Shaping a nanobody against a cyanobacterial DUF4160 protein

The starting design was a 125-residue nanobody, posed with its CDR3 loop along a strand of the target, a DUF4160 domain-containing protein from Cyanophyceae, and its CDR2 loop against a helix.

Target sequence: MPTIWREDGFEIRVNPNDHEPAHVHVFKSGGELKVQIQGDVSPLINWGMKDKDAAKACILVNKCRKQLLKAWEDIHG

Starting nanobody: QVQLVESGGGSVQAGGSLRLSCAASGSITSNYNMGWFRQAPGKEREGVAALKSIDGSTYYADSVKGRFTVSLDNAKNTVYLQMNSLKPEDTALYYCAAFRFFGPEPLRDEDVDYWGQGTQVTVSA

The predicted pose of the binder on its target:
Amino acid sequence: MPTIWREDGFEIRVNPNDHEPAHVHVFKSGGELKVQIQGDVSPLINWGMKDKDAAKACILVNKCRKQLLKAWEDIHG
Amino acid sequence: QVQLVESGGGSVQAGGSLRLSCAASGSITSNYNMGWFRQAPGKEREGVAALKSIDGSTYYADSVKGRFTVSLDNAKNTVYLQMNSLKPEDTALYYCAAFRFFGPEPLRDEDVDYWGQGTQVTVSA
Repeated sequence: MPTIWREDGFEIRVNPNDHEPAHVHVFKSGGELKVQIQGDVSPLINWGMKDKDAAKACILVNKCRKQLLKAWEDIHG
Repeated sequence: QVQLVESGGGSVQAGGSLRLSCAASGSITSNYNMGWFRQAPGKEREGVAALKSIDGSTYYADSVKGRFTVSLDNAKNTVYLQMNSLKPEDTALYYCAAFRFFGPEPLRDEDVDYWGQGTQVTVSA
């Protein structure tokens, strides 16, 4: 699962085995958040990420959405 | 199978120039960021230069800024590293790298998806 972005203790990865709609996996401190990037950025599934970190994760995903979509398309497309 | 093949290494006197080439199998240069790393004897491998696939922007280590230029020929699936004003401290094994990582933190070895075999550059005083 390639890492696309690393900032402030967050790692954002794209899973080559995942299916549409386009989404990413955000990791922080043992927690994981699945975030949709097709259309508006929104959280899908939270696996143990604290609520404050989940909010920051979505802000970060939105900041680098263009790069994340390119990575999704290059990996799946 | 994806492969990266470096060439153009060799020996040169200080102040000289070399151009490294990295031929990629398939259409890898349009789908990956491309870069160059180097490893001097007894040192850790370090990033030297990179070219991002999304917008063509470049990155250079401070030690090589103004002397090295990374460039891309998509028609040939080849990445180049033009090295000018070479110094003895540039002596290292140079590796081509392909990766999907966009930063902003420094690229780590574990973020690289494909490595070349390396080509030796030796700069004598």

All structures and binding outcomes described here were computed, and none was measured. Residues are numbered sequentially along each chain, without an antibody numbering scheme.

In CDR3, F101 lay across target residues T3 to R6, while F102 touched target I4, W5 and Q67. The backbones of F102 and G103 hydrogen-bonded to those of target I4 and R6, respectively. Binder R100 rested on target P2 and I75, P104 on target W5, and R108 on target R6, which also formed a salt bridge with binder D111. In CDR2, I54 leaned on K66, Q67 and K70 of the target helix. Each variant was made from, and compared with, the best design up to that point, called the parent sequence.

The first variant combined F102Q and G103M, and predicted binding deteriorated. It could not be placed on the target with confidence. Glutamine replaced the ring beside target I4 and W5 with a polar chain, while methionine added bulk where glycine had brought the backbone close to target R6. Either change could have been responsible, and both were dropped.

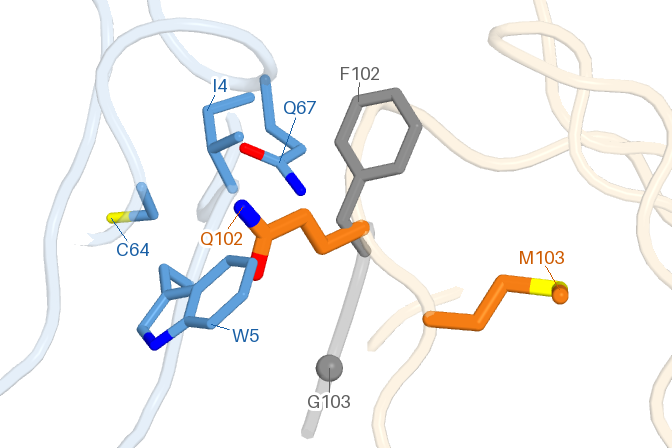
F102Q and G103M laid onto the parent's pose near target I4, W5, C64 and Q67, with old side chains gray, new ones orange and target residues blue. Only one of the repeated predictions is pictured each time, with dashes for its possible hydrogen bonds; the text follows the consensus of the predictions, so the two can differ.

With F102Y in place, the nanobody was predicted to bind far better. Tyrosine kept the backbone hydrogen bond to target I4 and the packing against I4, W5 and Q67, and also reached K70. A ring tipped with a hydroxyl plausibly suited a site where a hydrophobic strand surface met polar helix side chains. This variant became the parent sequence.

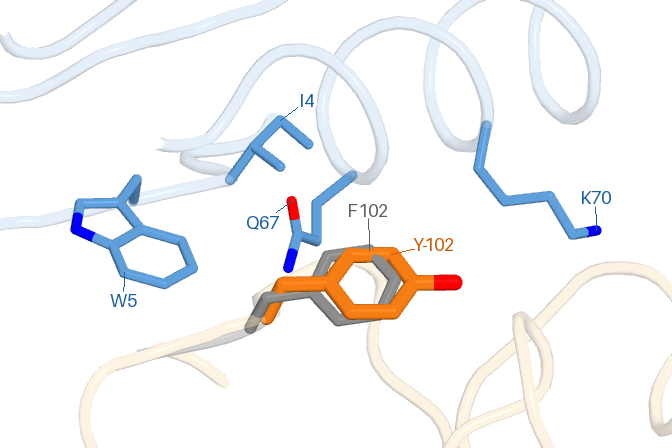
F102Y with target I4, W5, Q67 and K70.

Against the target, the Y102S form performed far worse than its parent in the calculations. No reliable binding position emerged. Serine offered a hydroxyl but no ring to span the space from target I4 and W5 to the helix, suggesting that the hydroxyl was useful only on a large side chain. Y102 stayed.

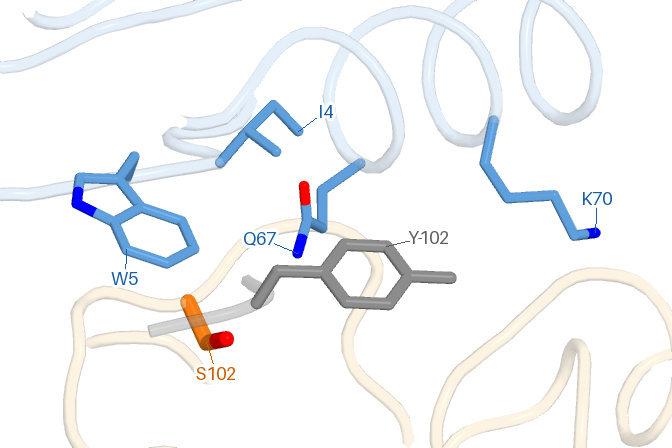
Y102S laid onto the parent's pose, with target I4, W5, Q67 and K70.

Between the parent sequence and a variant carrying N31K and F101Y, the better predicted binder was the variant. In CDR1, N31 had only grazed target D74, whereas the longer, positively charged lysine lay against this acidic residue. Y101 covered the same stretch as phenylalanine had. Binder S30 gained a backbone hydrogen bond to target K70, P104 reached target E7, and G103 switched its backbone partner from target R6 to I4. Neither mutation could be credited alone, and both were carried forward.

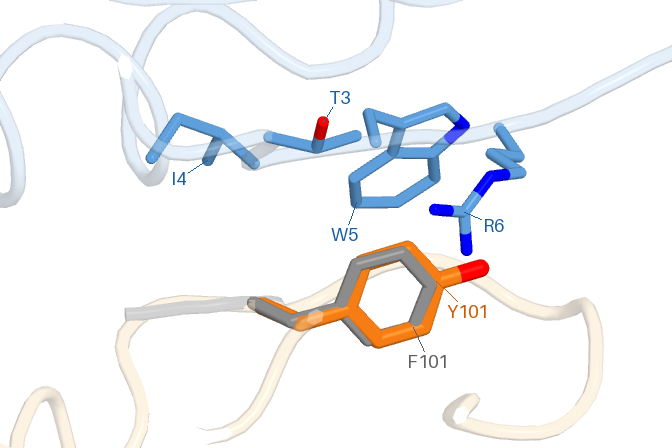
F101Y with target T3, I4, W5 and R6.

Together, R100A and Y102F were expected to weaken the complex greatly. The modelled pose became uncertain. Alanine removed the long chain that now lay on target D74 and I75, and phenylalanine undid the earlier favorable mutation. Since the starting design had held a pose with F102, losing the arginine probably contributed, although it was not tested alone. The parent was kept.

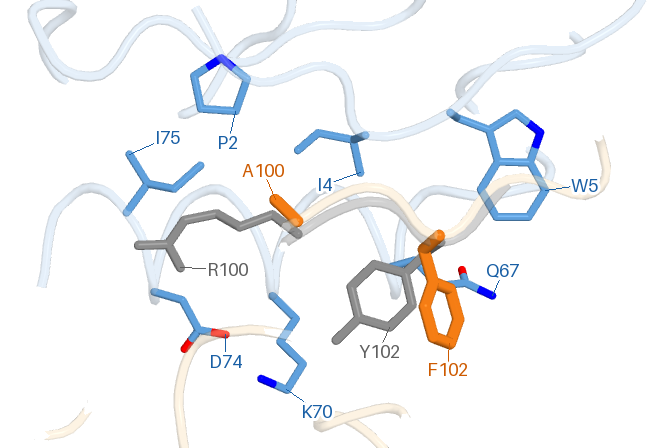
R100A and Y102F with target P2, I4, W5, Q67, K70, D74 and I75.

After I28V, predicted binding held steady. Neither side chain at this CDR1 position made lasting contact with the target, so removing one carbon plausibly mattered little. A salt bridge between binder E110 and target R6 disappeared without evident cost. The mutation was not adopted.

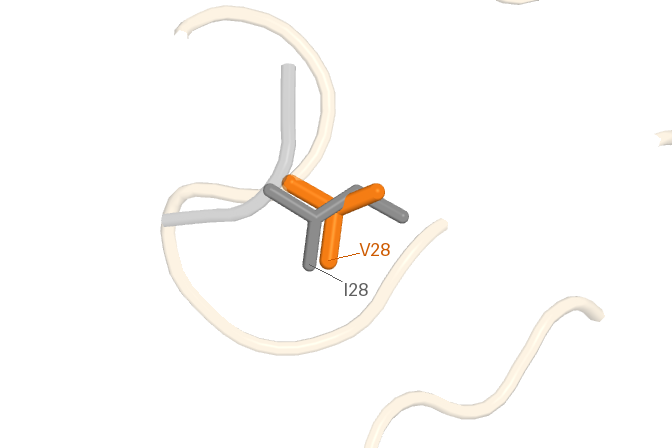
I28V, with no target residue close enough to be drawn.

With E105T and R108E in CDR3, the nanobody was predicted to bind worse. E105 had lain against target R6 and hydrogen-bonded to the backbone of target D8, and the shorter threonine did neither. Swapping R108 for glutamate might seem to turn repulsion from target R6 into attraction, but E108 hardly met that residue. Binder P104 also left target E7. The lost contacts apparently outweighed any benefit of charge, and the parent remained.

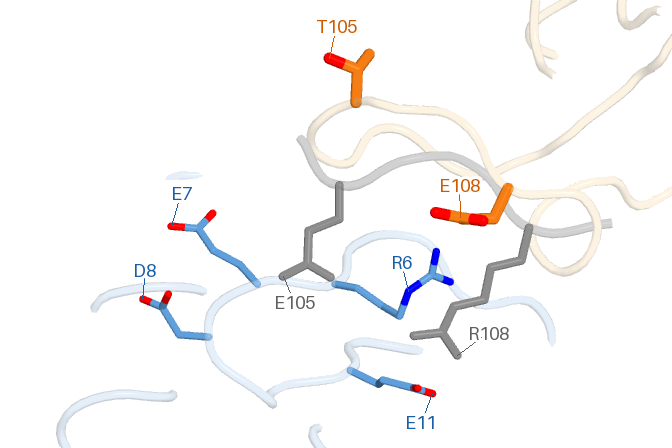
E105T and R108E with target R6, E7, D8 and E11.

The form carrying R108E and D111A performed far worse than the parent in the model. Alanine could not maintain the salt bridge from D111 to target R6, and E108 drifted out of contact instead of replacing it. Binder P104 again lost target E7. The larger penalty than in the preceding variant, which shared R108E, suggested that D111 was an important partner for R6. Both mutations were discarded.

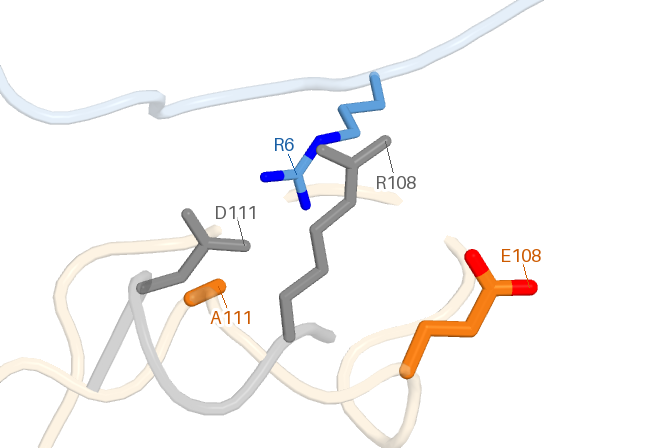
R108E and D111A with target R6, the earlier binder laid onto the new pose.

Of the parent sequence and the I54T variant, the parent was predicted to be much the better binder. Isoleucine had lain across target K66, Q67 and K70, but threonine reached only K70, and the E110 salt bridge was also lost. Although these helix residues have polar tips, their hydrocarbon stems offer a surface for a nonpolar side chain, which the smaller threonine probably covered poorly. I54 was retained.

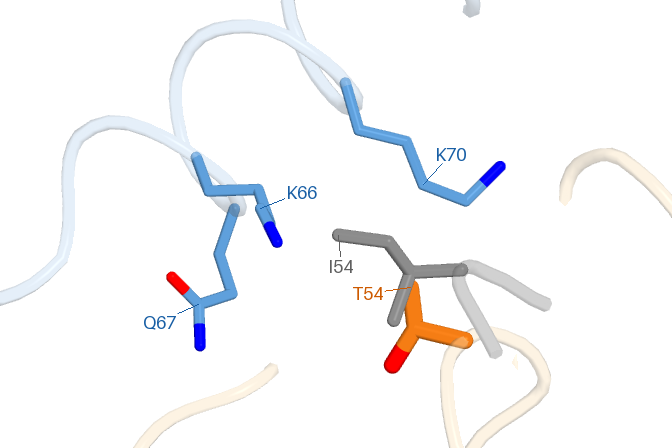
I54T with target K66, Q67 and K70.

The pair S30G and G103Y was expected to weaken the complex severely. The calculation found no trustworthy pose. Both positions had made backbone hydrogen bonds, S30 to target K70 and G103 to target I4. Glycine may have loosened CDR1, and tyrosine may have crowded the close approach of CDR3 to the strand. The effects could not be separated, and neither mutation was kept.

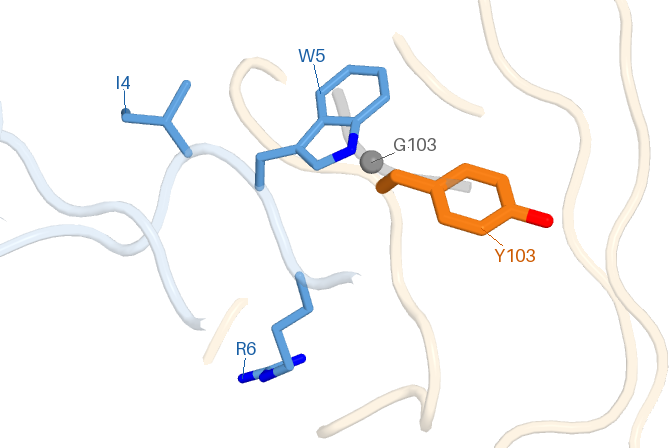
G103Y with target I4, W5 and R6.

When Y101F was combined with D113G, predicted binding stayed about the same. Phenylalanine covered target T3 to R6 just as tyrosine had, and glycine gave up only a marginal contact with target P2. This suggested that the ring at position 101 mattered more than its hydroxyl, and hinted that N31K had supplied the earlier joint gain. The parent sequence stood.

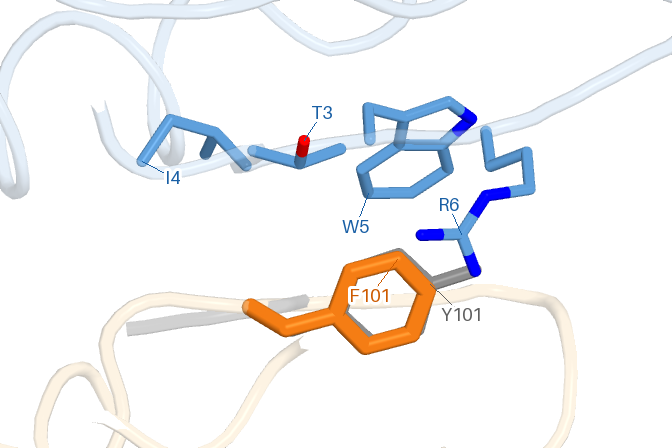
Y101F with target T3, I4, W5 and R6.

With S53Y in CDR2, the nanobody was predicted to bind far worse. Serine had merely brushed target K70 and D74, and tyrosine made no stable contact at all. Neighboring interactions also disappeared: binder S30 lost target K70, K31 lost D74, and I54 lost K66. The bulky ring probably displaced both loops from the helix, and it was rejected.

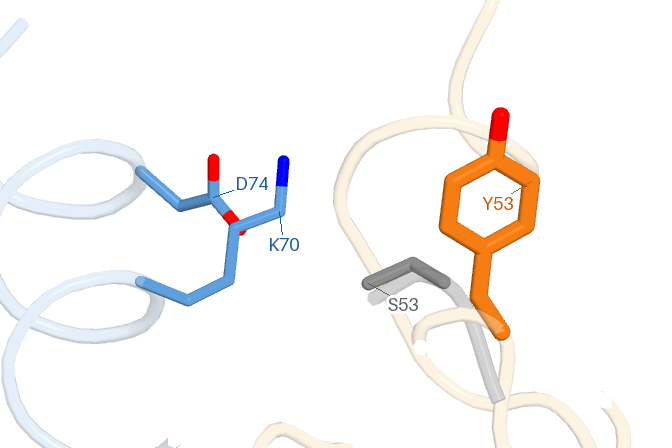
S53Y with target K70 and D74.

The I54V form likewise performed far worse than the parent in the prediction. Like threonine, valine touched target K70 but missed K66 and Q67. Because valine is nonpolar, polarity alone could not explain the threonine result. The shared shortcoming appeared to be reach, as both are shorter than isoleucine, which again stayed.

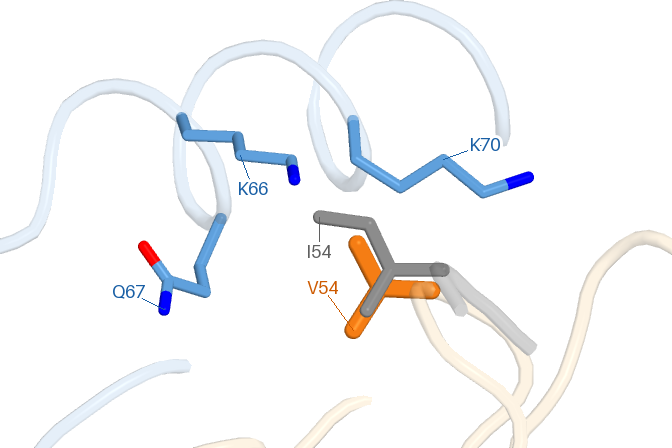
I54V with target K66, Q67 and K70.

Between the parent and a variant with K31N and I54T, the predictions strongly favored the parent. The variant had no dependable pose. It lacked the lysine that lay on target D74 and the isoleucine that spanned the helix. I54T alone had still allowed a pose, so K31 may have helped hold this side of the interface. Neither mutation was carried forward.

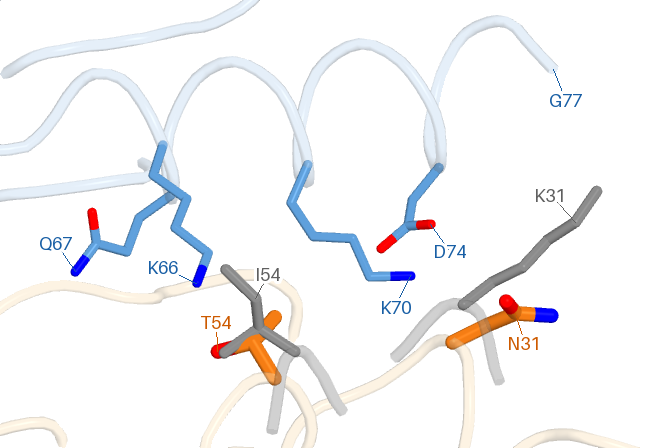
K31N and I54T with target K66, Q67, K70, D74 and G77.

R100K together with D113N was expected to weaken the complex markedly. Lysine formed a salt bridge with target D74 but lost arginine's contact with I75, while N113 no longer brushed target P2. The S30 hydrogen bond and E110 salt bridge also vanished. Position 113 had tolerated glycine, so R100K was the likelier cause, suggesting that arginine's broad packing was worth more than a new charge pair. The parent was retained.

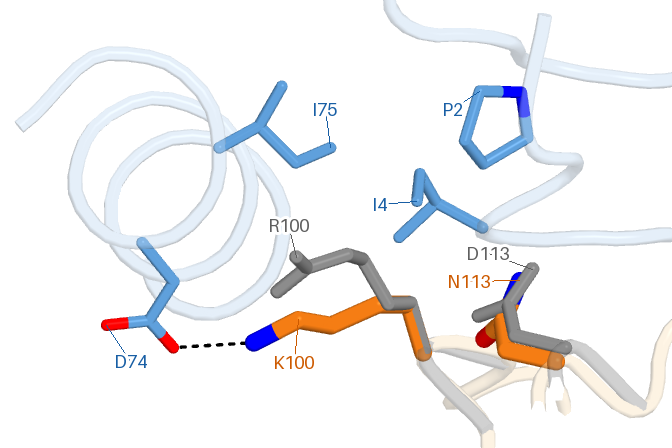
R100K and D113N with target P2, I4, D74 and I75.

With R108L, predicted binding was essentially unchanged. Leucine still lay against target R6, without the like-charge repulsion, although binder E105 moved close to the similarly charged target D8 and the E110 salt bridge was lost. Considered alongside the R108E variants, this suggested that packing mattered more here than positive charge. R108 remained.

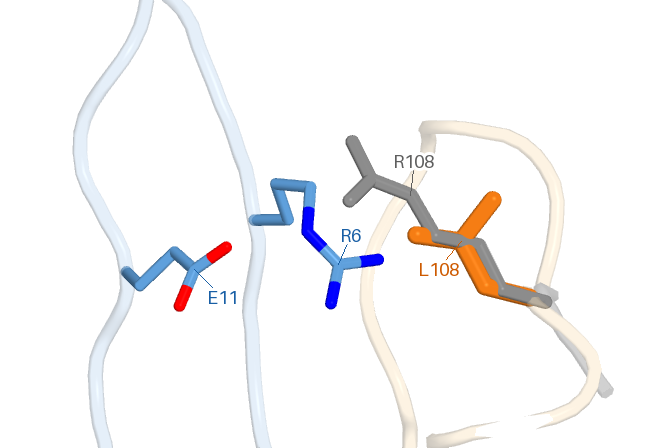
R108L with target R6 and E11.

Carrying K52Y in CDR2 and D113A in CDR3, the nanobody was predicted to bind better. Neither lysine nor tyrosine at position 52 made sustained contact with the target, and alanine lost the aspartate's faint contact with target P2. These contacts did not explain the gain, nor could it be assigned to either mutation. Both were adopted.

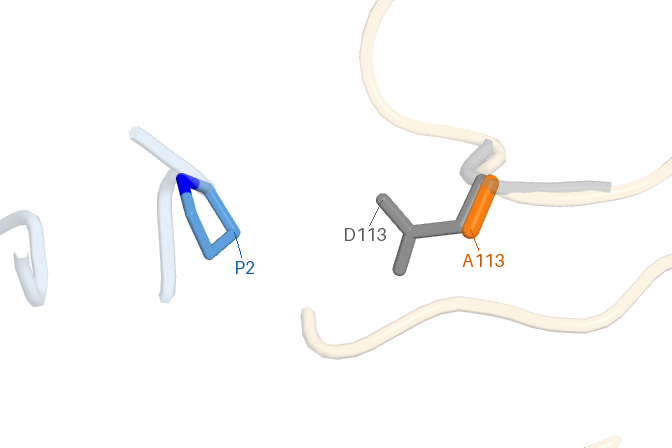
D113A with target P2.

This variant was the best design overall. It differed from the start by N31K, K52Y, F101Y, F102Y and D113A, and was predicted to bind far better, with a confidently modelled interface in which binder R108 also formed a salt bridge with target E11.

Final nanobody: QVQLVESGGGSVQAGGSLRLSCAASGSITSKYNMGWFRQAPGKEREGVAALYSIDGSTYYADSVKGRFTVSLDNAKNTVYLQMNSLKPEDTALYYCAAFRYYGPEPLRDEDVAYWGQGTQVTVSA

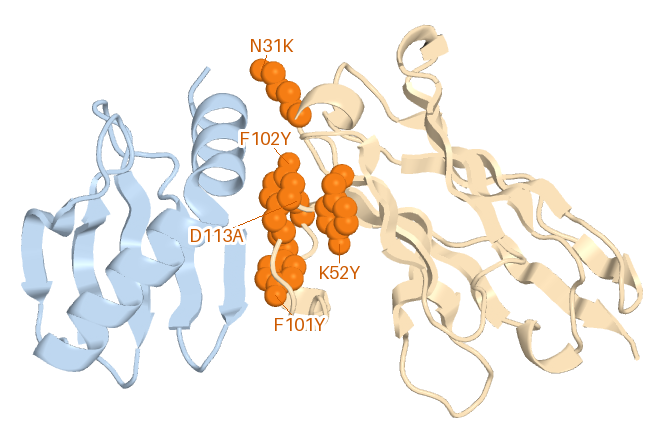
The whole final complex, with the target pale blue, the binder pale orange and side chains that differ from the start as orange spheres.

The predictions favored a binder that gripped the target's strand and helix together. Along the strand, they favored an aromatic ring at binder position 101, tyrosine at 102 and glycine at 103, with backbone hydrogen bonds to target I4. Around target R6, they favored the acidic E105 and D111, and a side chain able to pack at 108, either arginine or leucine. On the helical surface, they favored isoleucine at 54 across target K66, Q67 and K70, arginine at 100 over D74 and I75, and probably lysine at 31 beside D74. The changes to avoid were shortening 54, removing the ring at 102 and adding bulk at 53. Enlarging 103, replacing R100 and placing glutamate at 108 also appeared unfavorable, although these were tested only alongside other mutations.